# Antibody Fv substitutions at the surface of a FeoA-like domain

A lysine in a surface loop of the target, met by both a leucine and a glutamate of the starting antibody, was the most distinctive residue of this site. The target was a ferrous iron transporter FeoA-like domain-containing protein from Bacillota, possibly represented by just one domain, and the binder was an antibody Fv.

Target sequence: MKTLKEAKVKETVIVTAVHGSGAIKRRVMDMGITKGVQIYVRKVAPLGDPIEITVRNYELSIRKADAEIIQVETA

Starting design: VH: QVHLVQSGAEVKKPGASVKVSCKASGYTFGNNLIHWVRQAPGQRLEWMGWILPQDGTTRYSQKFQDRVTITRDTSASTAYMELSSLRSEDTAVYYCALEVLIDDHTIIDIWGQGTMVTVSS VL: DIVMTQSPDSLAVSLGERATINCKSSQNLLNRYTGKNYLAWYQQKPGQPPKLLFYWASTRASGVPDRFSGSGSGTDFTLTISSLQAEDVAVYYCHQDYSLRITFGGGTKVEIK

Predicted complex (target, then binder):
């Protein structure tokens, strides 16, 4: 089982599930991170947090704690 | 009500291609995986692939990846499955199927009526 | 890919008797974060698309009669019909969606003896 936290820079992954409950899960899913979505890891900040990603045609930063609830597979 | 309506039956010769359509209604098209699953007469269900209509992301079965293409037309709320280089073994009913959110889990729950594709000389 | 193996391939059961269908996966289907097994059961009658019976191994889908039950965890799963009725004659498939490359079992045909 692999999460977005464990994806490498310049890796493309596909979301298999978003885990957890409550506000964190809803926030992640509201950003468009749902089953089947492609995520490209652009870079990781010097301290390992946040993680800079591309989802479809937009870029966003995601905290390491949020990335831990995003289960992925290599594209 | 959520519906998947597929295009009609097809008869094809070996070597041809077939493109089956799957029109969705009764929900907001785009956010749920649409699968294609086939079943030869008297045989098991075989998964062919899926598409996420919102961004066009696909994943294919290893068996079919060299011959199948799954696409969508968002403005028509329609997914398509095209299978090329047809052989008699491709004679089957082809289903589209939609994942639905149930109890915070997405799973196939809605199926199209099926499209019979017959490949014969 | 995750291989799903069903047994038996076919099963003949007298009306009112118990039918038991087994499914084995090549990988553990238990998601450690949710505590759920990503195993589903589908029923397919002739000329019809499949119908969802269970998800998460043991959670009954809407409209599924109480005589059906799903059990098991990890790699070994069971679908049981406690008292077979005529309308239960069908082929039953297990299915995993633990991976994005989903797979179905080979099916178990249930007939009246």

All structures and binding outcomes here were computed, and none was measured. Residues are numbered sequentially along each chain rather than by an antibody scheme, with binder residues labelled VH or VL.

The lysine, target K35, lay against VH L33 and formed a salt bridge with VH E99. CDR-H2 covered target G36, V37, Q38 and R56, CDR-L3 lay along target I14, T16 and E73, and CDR-L1 reached target M1, H19 and Q71. Each trial made one substitution in the reference, meaning the best design so far, and was compared with it.

## CDR-L1 and CDR-H3

Trial 1 introduced VL R32->T in CDR-L1, where the arginine had rested against target M1. Predicted binding was essentially unchanged, and the starting design remained the reference. The threonine made no lasting contact with the target, suggesting that the arginine's contact with M1 was worth little in this background.

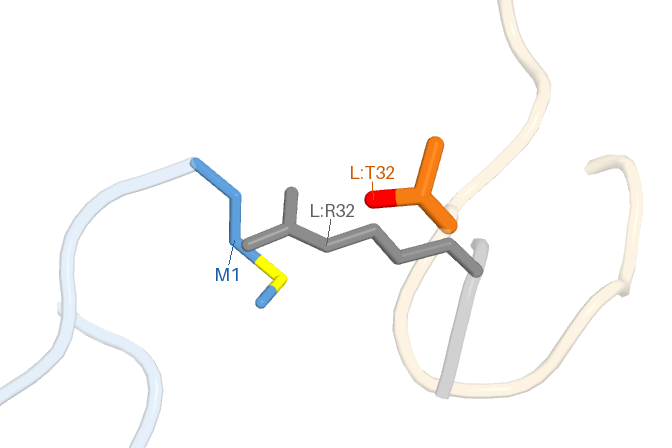
VL R32->T beside target M1, with the old side chain in gray, the new one in orange and target residues in blue. Only one of the repeated predictions is pictured each time, with dashes for its possible hydrogen bonds; the text goes by what most predictions agree on, which may be fewer bonds.

In trial 2, VH T106->F replaced a CDR-H3 threonine that only grazed target K35. The variant came out ahead in the prediction and became the reference. The phenylalanine lay against K35. A lysine has a long hydrocarbon stem beneath its charged tip, and the larger side chain probably covered a part of it that threonine could hardly reach.

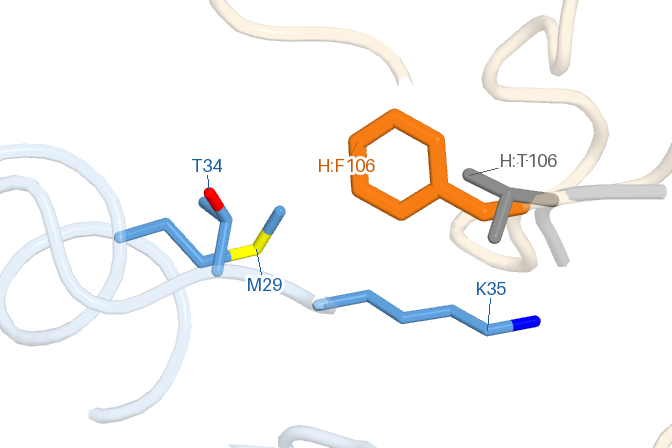
VH T106->F with target M29, T34 and K35.

Trial 3 tested VL N31->H, at an asparagine that touched target M1 and hydrogen-bonded to target Q71. The substitution was predicted to impair binding and was dropped. Histidine kept the bond to Q71 but leaned on target H19 instead of M1. VL Y33 also lost contact with target T3, and VL Y98 with M1, so the bulkier ring may have loosened the fit around the start of the target chain.

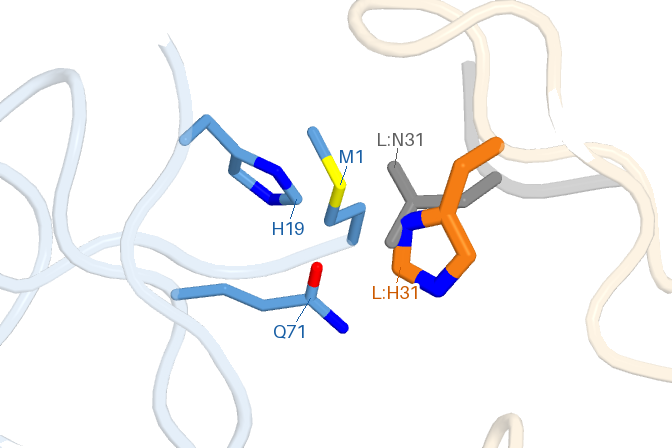
VL N31->H with target M1, H19 and Q71.

## CDR-L3 and the strand carrying target E73

Trial 4 made VL S99->R, where the serine in the reference had only marginal contact with target E73. The arginine variant was predicted to improve binding and was carried forward alongside VH F106. Its contact with E73 was equally marginal, and VL Y98 no longer touched target M1, so the contacts did not explain the gain. A positive charge near the glutamate may have helped, but no salt bridge was seen.

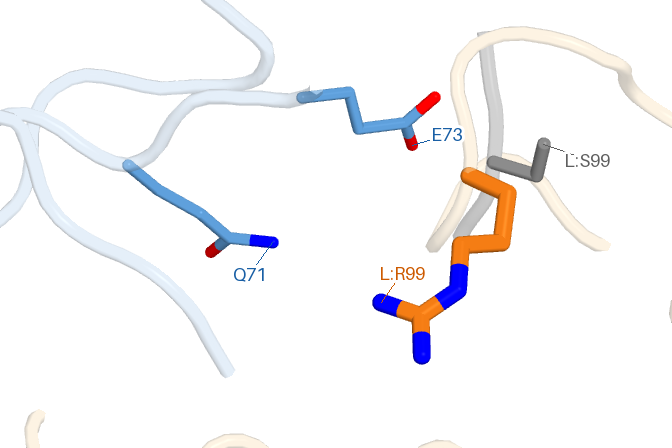
VL S99->R with target Q71 and E73.

The neighbouring position was changed in trial 5, VL L100->I. The leucine sat against target I14, T16, K35 and E73, and its backbone hydrogen-bonded to E73. Isoleucine came out behind in the prediction, so leucine stayed. The new residue kept all of these contacts, but others shifted: the hydrogen bond to target R56 passed from VH N31 to VH Q54, VH T57 lost its bond to target Q38, and VL Y98 regained target M1. The cause was unclear, although branching closer to the backbone may have suited this spot less well than the shape of leucine.

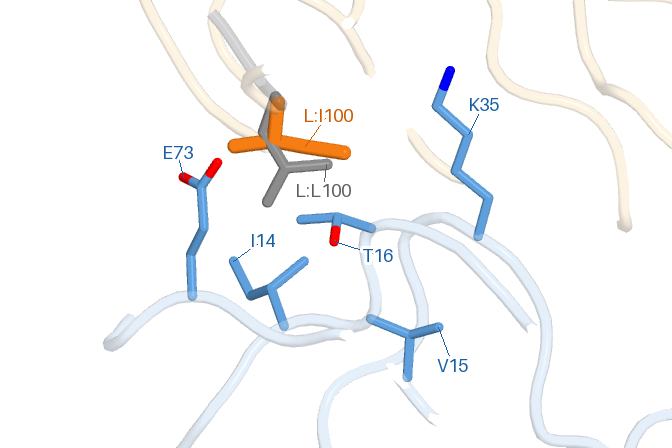
VL L100->I with target I14, V15, T16, K35 and E73.

## The target H19 patch and the adjoining strands

Trial 6 placed VL T34->D in CDR-L1, at a threonine that lay against target H19. A large improvement in binding was predicted, and this variant became the reference. The aspartate still lay against H19, while the surrounding contacts grew: VL R32 hydrogen-bonded to the backbone of target M1, VL Y33 reached target Q71, and VL Y98 touched M1 again. A carboxylate can be a good neighbour for histidine, but no direct polar bond appeared, and the gain may have come from better seating of the whole loop.

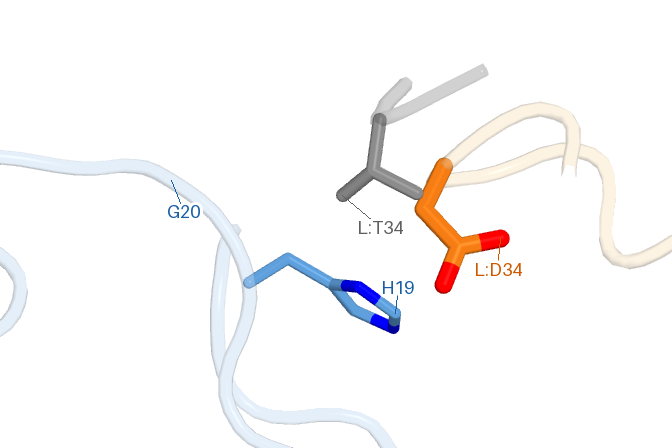
VL T34->D with target H19 and G20.

In trial 7, VL Y33->I replaced a tyrosine that spread across target M1, K2, T3, H19 and Q71. The variant came out level in the prediction, and the reference was retained. Isoleucine touched only M1 and H19. Nonpolar contact with those residues apparently sufficed, with the wider reach of the ring adding little.

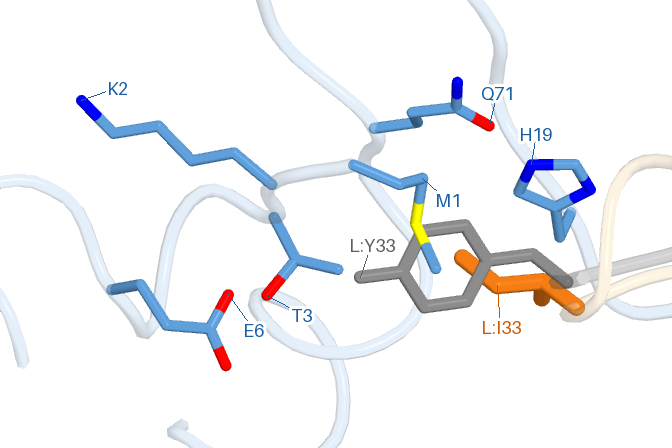
VL Y33->I with target M1, K2, T3, E6, H19 and Q71.

Trial 8 examined VH T57->L in CDR-H2, where the threonine brushed target I14, G36 and Q38. No clear change in binding was predicted, and the substitution was not kept. Leucine made fuller contact with I14 and Q38, but VH W50 lost target G36 and VH R59 lost its salt bridge with target E73. The local gain and the nearby losses may have cancelled.

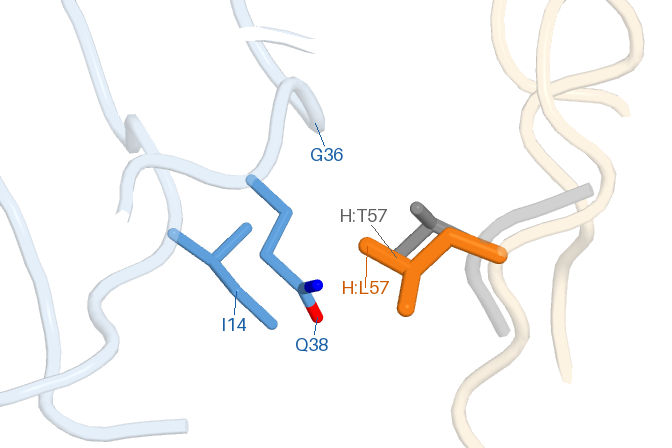
VH T57->L with target I14, G36 and Q38.

Trial 9 introduced VL L100->F, at the leucine that now contacted target I14, T16 and E73. This variant fell far behind in the prediction and was discarded. Phenylalanine kept its contact and backbone bond with E73 but left I14 and T16. VH R59 lost both its salt bridge with E73 and its bond to the backbone of target T74. New contacts from VH W50 and VH R59 to I14, and a salt bridge from VL D97 to target K35, evidently did not compensate. Together with the isoleucine result, this suggested a surface that selected for shape as well as hydrophobicity.

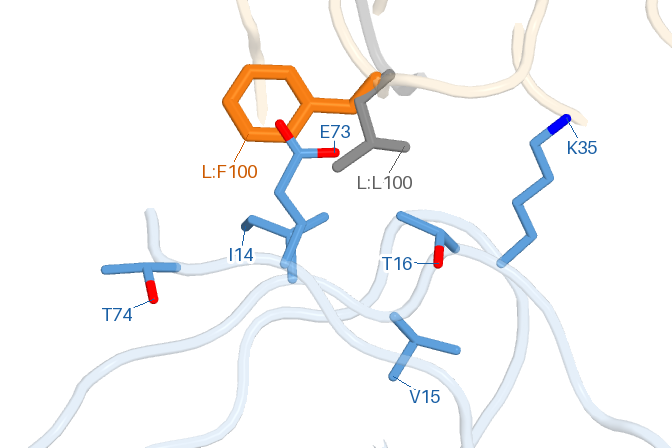
VL L100->F with target I14, V15, T16, K35, E73 and T74.

Trial 10 made VL Y33->D, again replacing the tyrosine over target M1, K2, T3, H19 and Q71. Binding was predicted to be severely impaired, and the tyrosine stayed. Aspartate touched only H19, and both VL N31 and VL R32 lost their hold on M1. Since isoleucine had been tolerated, the likely problem was the loss of nonpolar cover for the methionine, perhaps worsened by placing a second negative charge next to VL D34.

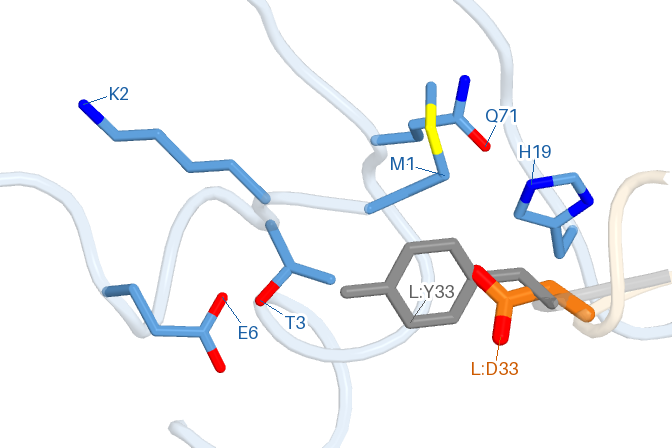
VL Y33->D with target M1, K2, T3, E6, H19 and Q71.

## The loops around target K35, R56 and M1

In trial 11, VH L33->D replaced the CDR-H1 leucine lying against target K35. The variant came out far behind in the prediction and was not adopted. The Fv was modelled in a different pose, with the aspartate forming salt bridges to target R42 and K43. An acid might seem a natural partner for K35, but VH E99 already filled that role in the reference. The leucine probably supplied nonpolar contact that helped hold the original pose.

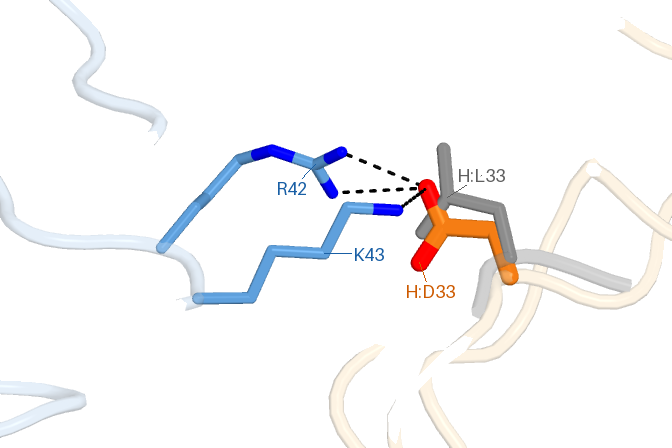
VH L33->D with target R42 and K43, with the old binder laid onto the new pose.

Trial 12 tested VH L52->W, at a CDR-H2 leucine covering target G36 and V37. The prediction showed a large impairment of binding, leaving the reference unchanged. Tryptophan kept these contacts and extended to target R56, yet VH W50 lost G36 and VL R32 lost its bond to the backbone of target M1. Glycine lets a partner approach the backbone closely, and the large ring may have disturbed that close fit.

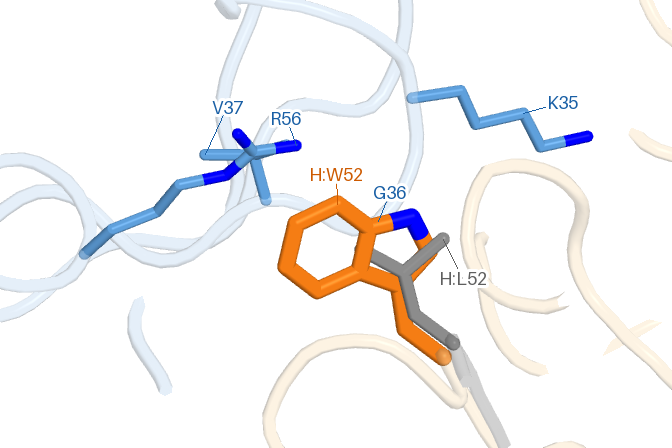
VH L52->W with target K35, G36, V37 and R56.

Trial 13 introduced VH F106->K, where the phenylalanine rested on target K35. The two designs were about even in the prediction, and phenylalanine was retained. The new lysine also lay against K35 and added a hydrogen bond to target T34. Elsewhere, VH Q54 and VH D55 made new contacts with target R56 and VH R59 reached target I14, while VH D104 left target K25. The position therefore seemed to need more reach than threonine offered, without requiring an aromatic ring.

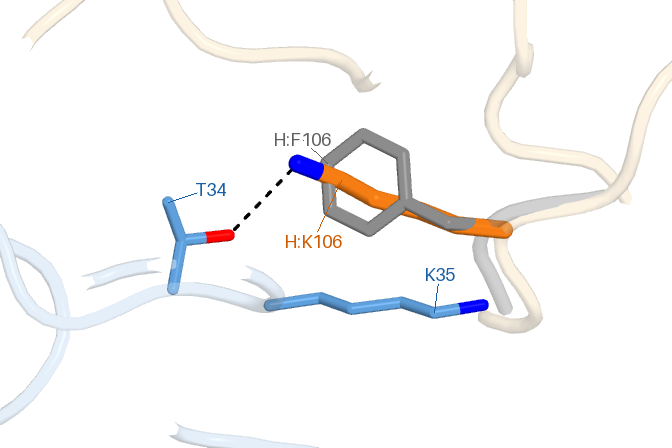
VH F106->K with target T34 and K35.

In trial 14, VH N31->Y replaced a CDR-H1 asparagine that hydrogen-bonded to target R56. Predicted binding hardly moved, and the reference stood. Tyrosine only skimmed target T34 and R56, while VH D55 gained a bond to the backbone of target Q38 and VH T57 settled against target I14. The lost hydrogen bond was either of little value or offset by these gains.

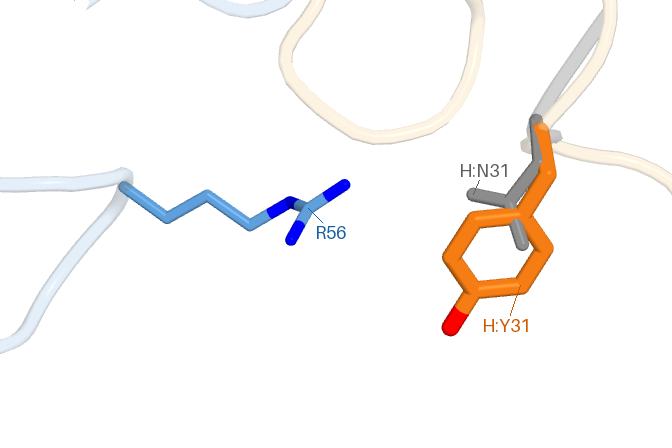
VH N31->Y with target R56.

Trial 15 made VL Y33->F, removing the hydroxyl from the residue that spanned target M1, K2, T3, H19 and Q71. The substitution was predicted to be neutral and was not carried forward. Phenylalanine kept every contact except that with K2. As with the isoleucine and aspartate variants, the result pointed to nonpolar contact with M1 as the main contribution here.

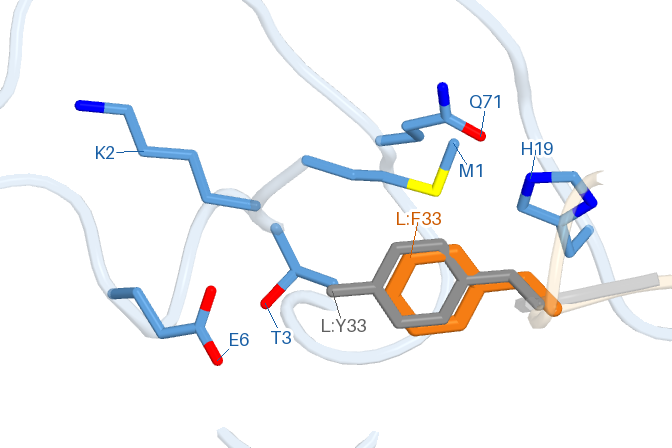
VL Y33->F with target M1, K2, T3, E6, H19 and Q71.

## The interface as a whole

The best design was the one produced in trial 6, carrying VH T106->F / VL S99->R / VL T34->D. It came out far ahead of the starting design in the prediction, and its interface was modelled with confidence.

Final design: VH: QVHLVQSGAEVKKPGASVKVSCKASGYTFGNNLIHWVRQAPGQRLEWMGWILPQDGTTRYSQKFQDRVTITRDTSASTAYMELSSLRSEDTAVYYCALEVLIDDHFIIDIWGQGTMVTVSS VL: DIVMTQSPDSLAVSLGERATINCKSSQNLLNRYDGKNYLAWYQQKPGQPPKLLFYWASTRASGVPDRFSGSGSGTDFTLTISSLQAEDVAVYYCHQDYRLRITFGGGTKVEIK

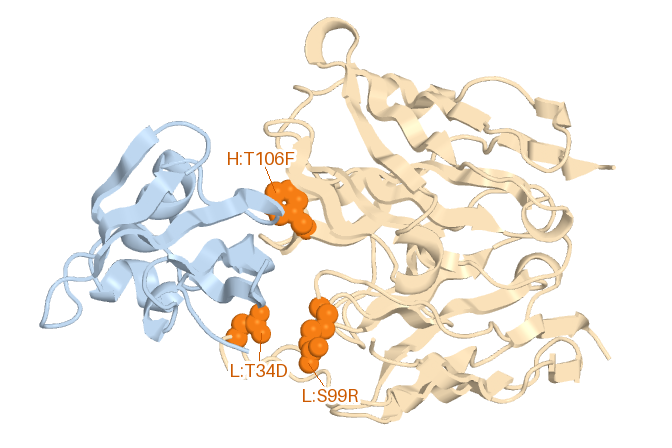
The final complex, with the target in pale blue, the binder in pale orange and the side chains that differ from the start as orange spheres.

At target K35, the predictions favored nonpolar contact alongside the existing salt bridge: leucine at VH 33 and a long side chain, phenylalanine or lysine, at VH 106. Over target G36 and V37 they favored leucine at VH 52, and against target I14, T16 and E73, leucine at VL 100. Arginine was preferred to serine at VL 99, for reasons the contacts left open. VH E99 and VH R59 paired with target K35 and E73 in the final model, but neither was itself varied.

Around target M1, H19 and Q71, the predictions favored asparagine at VL 31, a hydrophobic or aromatic residue at VL 33 and, most strongly, aspartate in place of threonine at VL 34. VL 32, VH 31 and VH 57 each tolerated the one alternative tried. The substitutions to avoid, by these predictions, were an acid at VH 33 or VL 33, a bulky ring at VH 52 or VL 100 and, less severely, isoleucine at VL 100 or histidine at VL 31.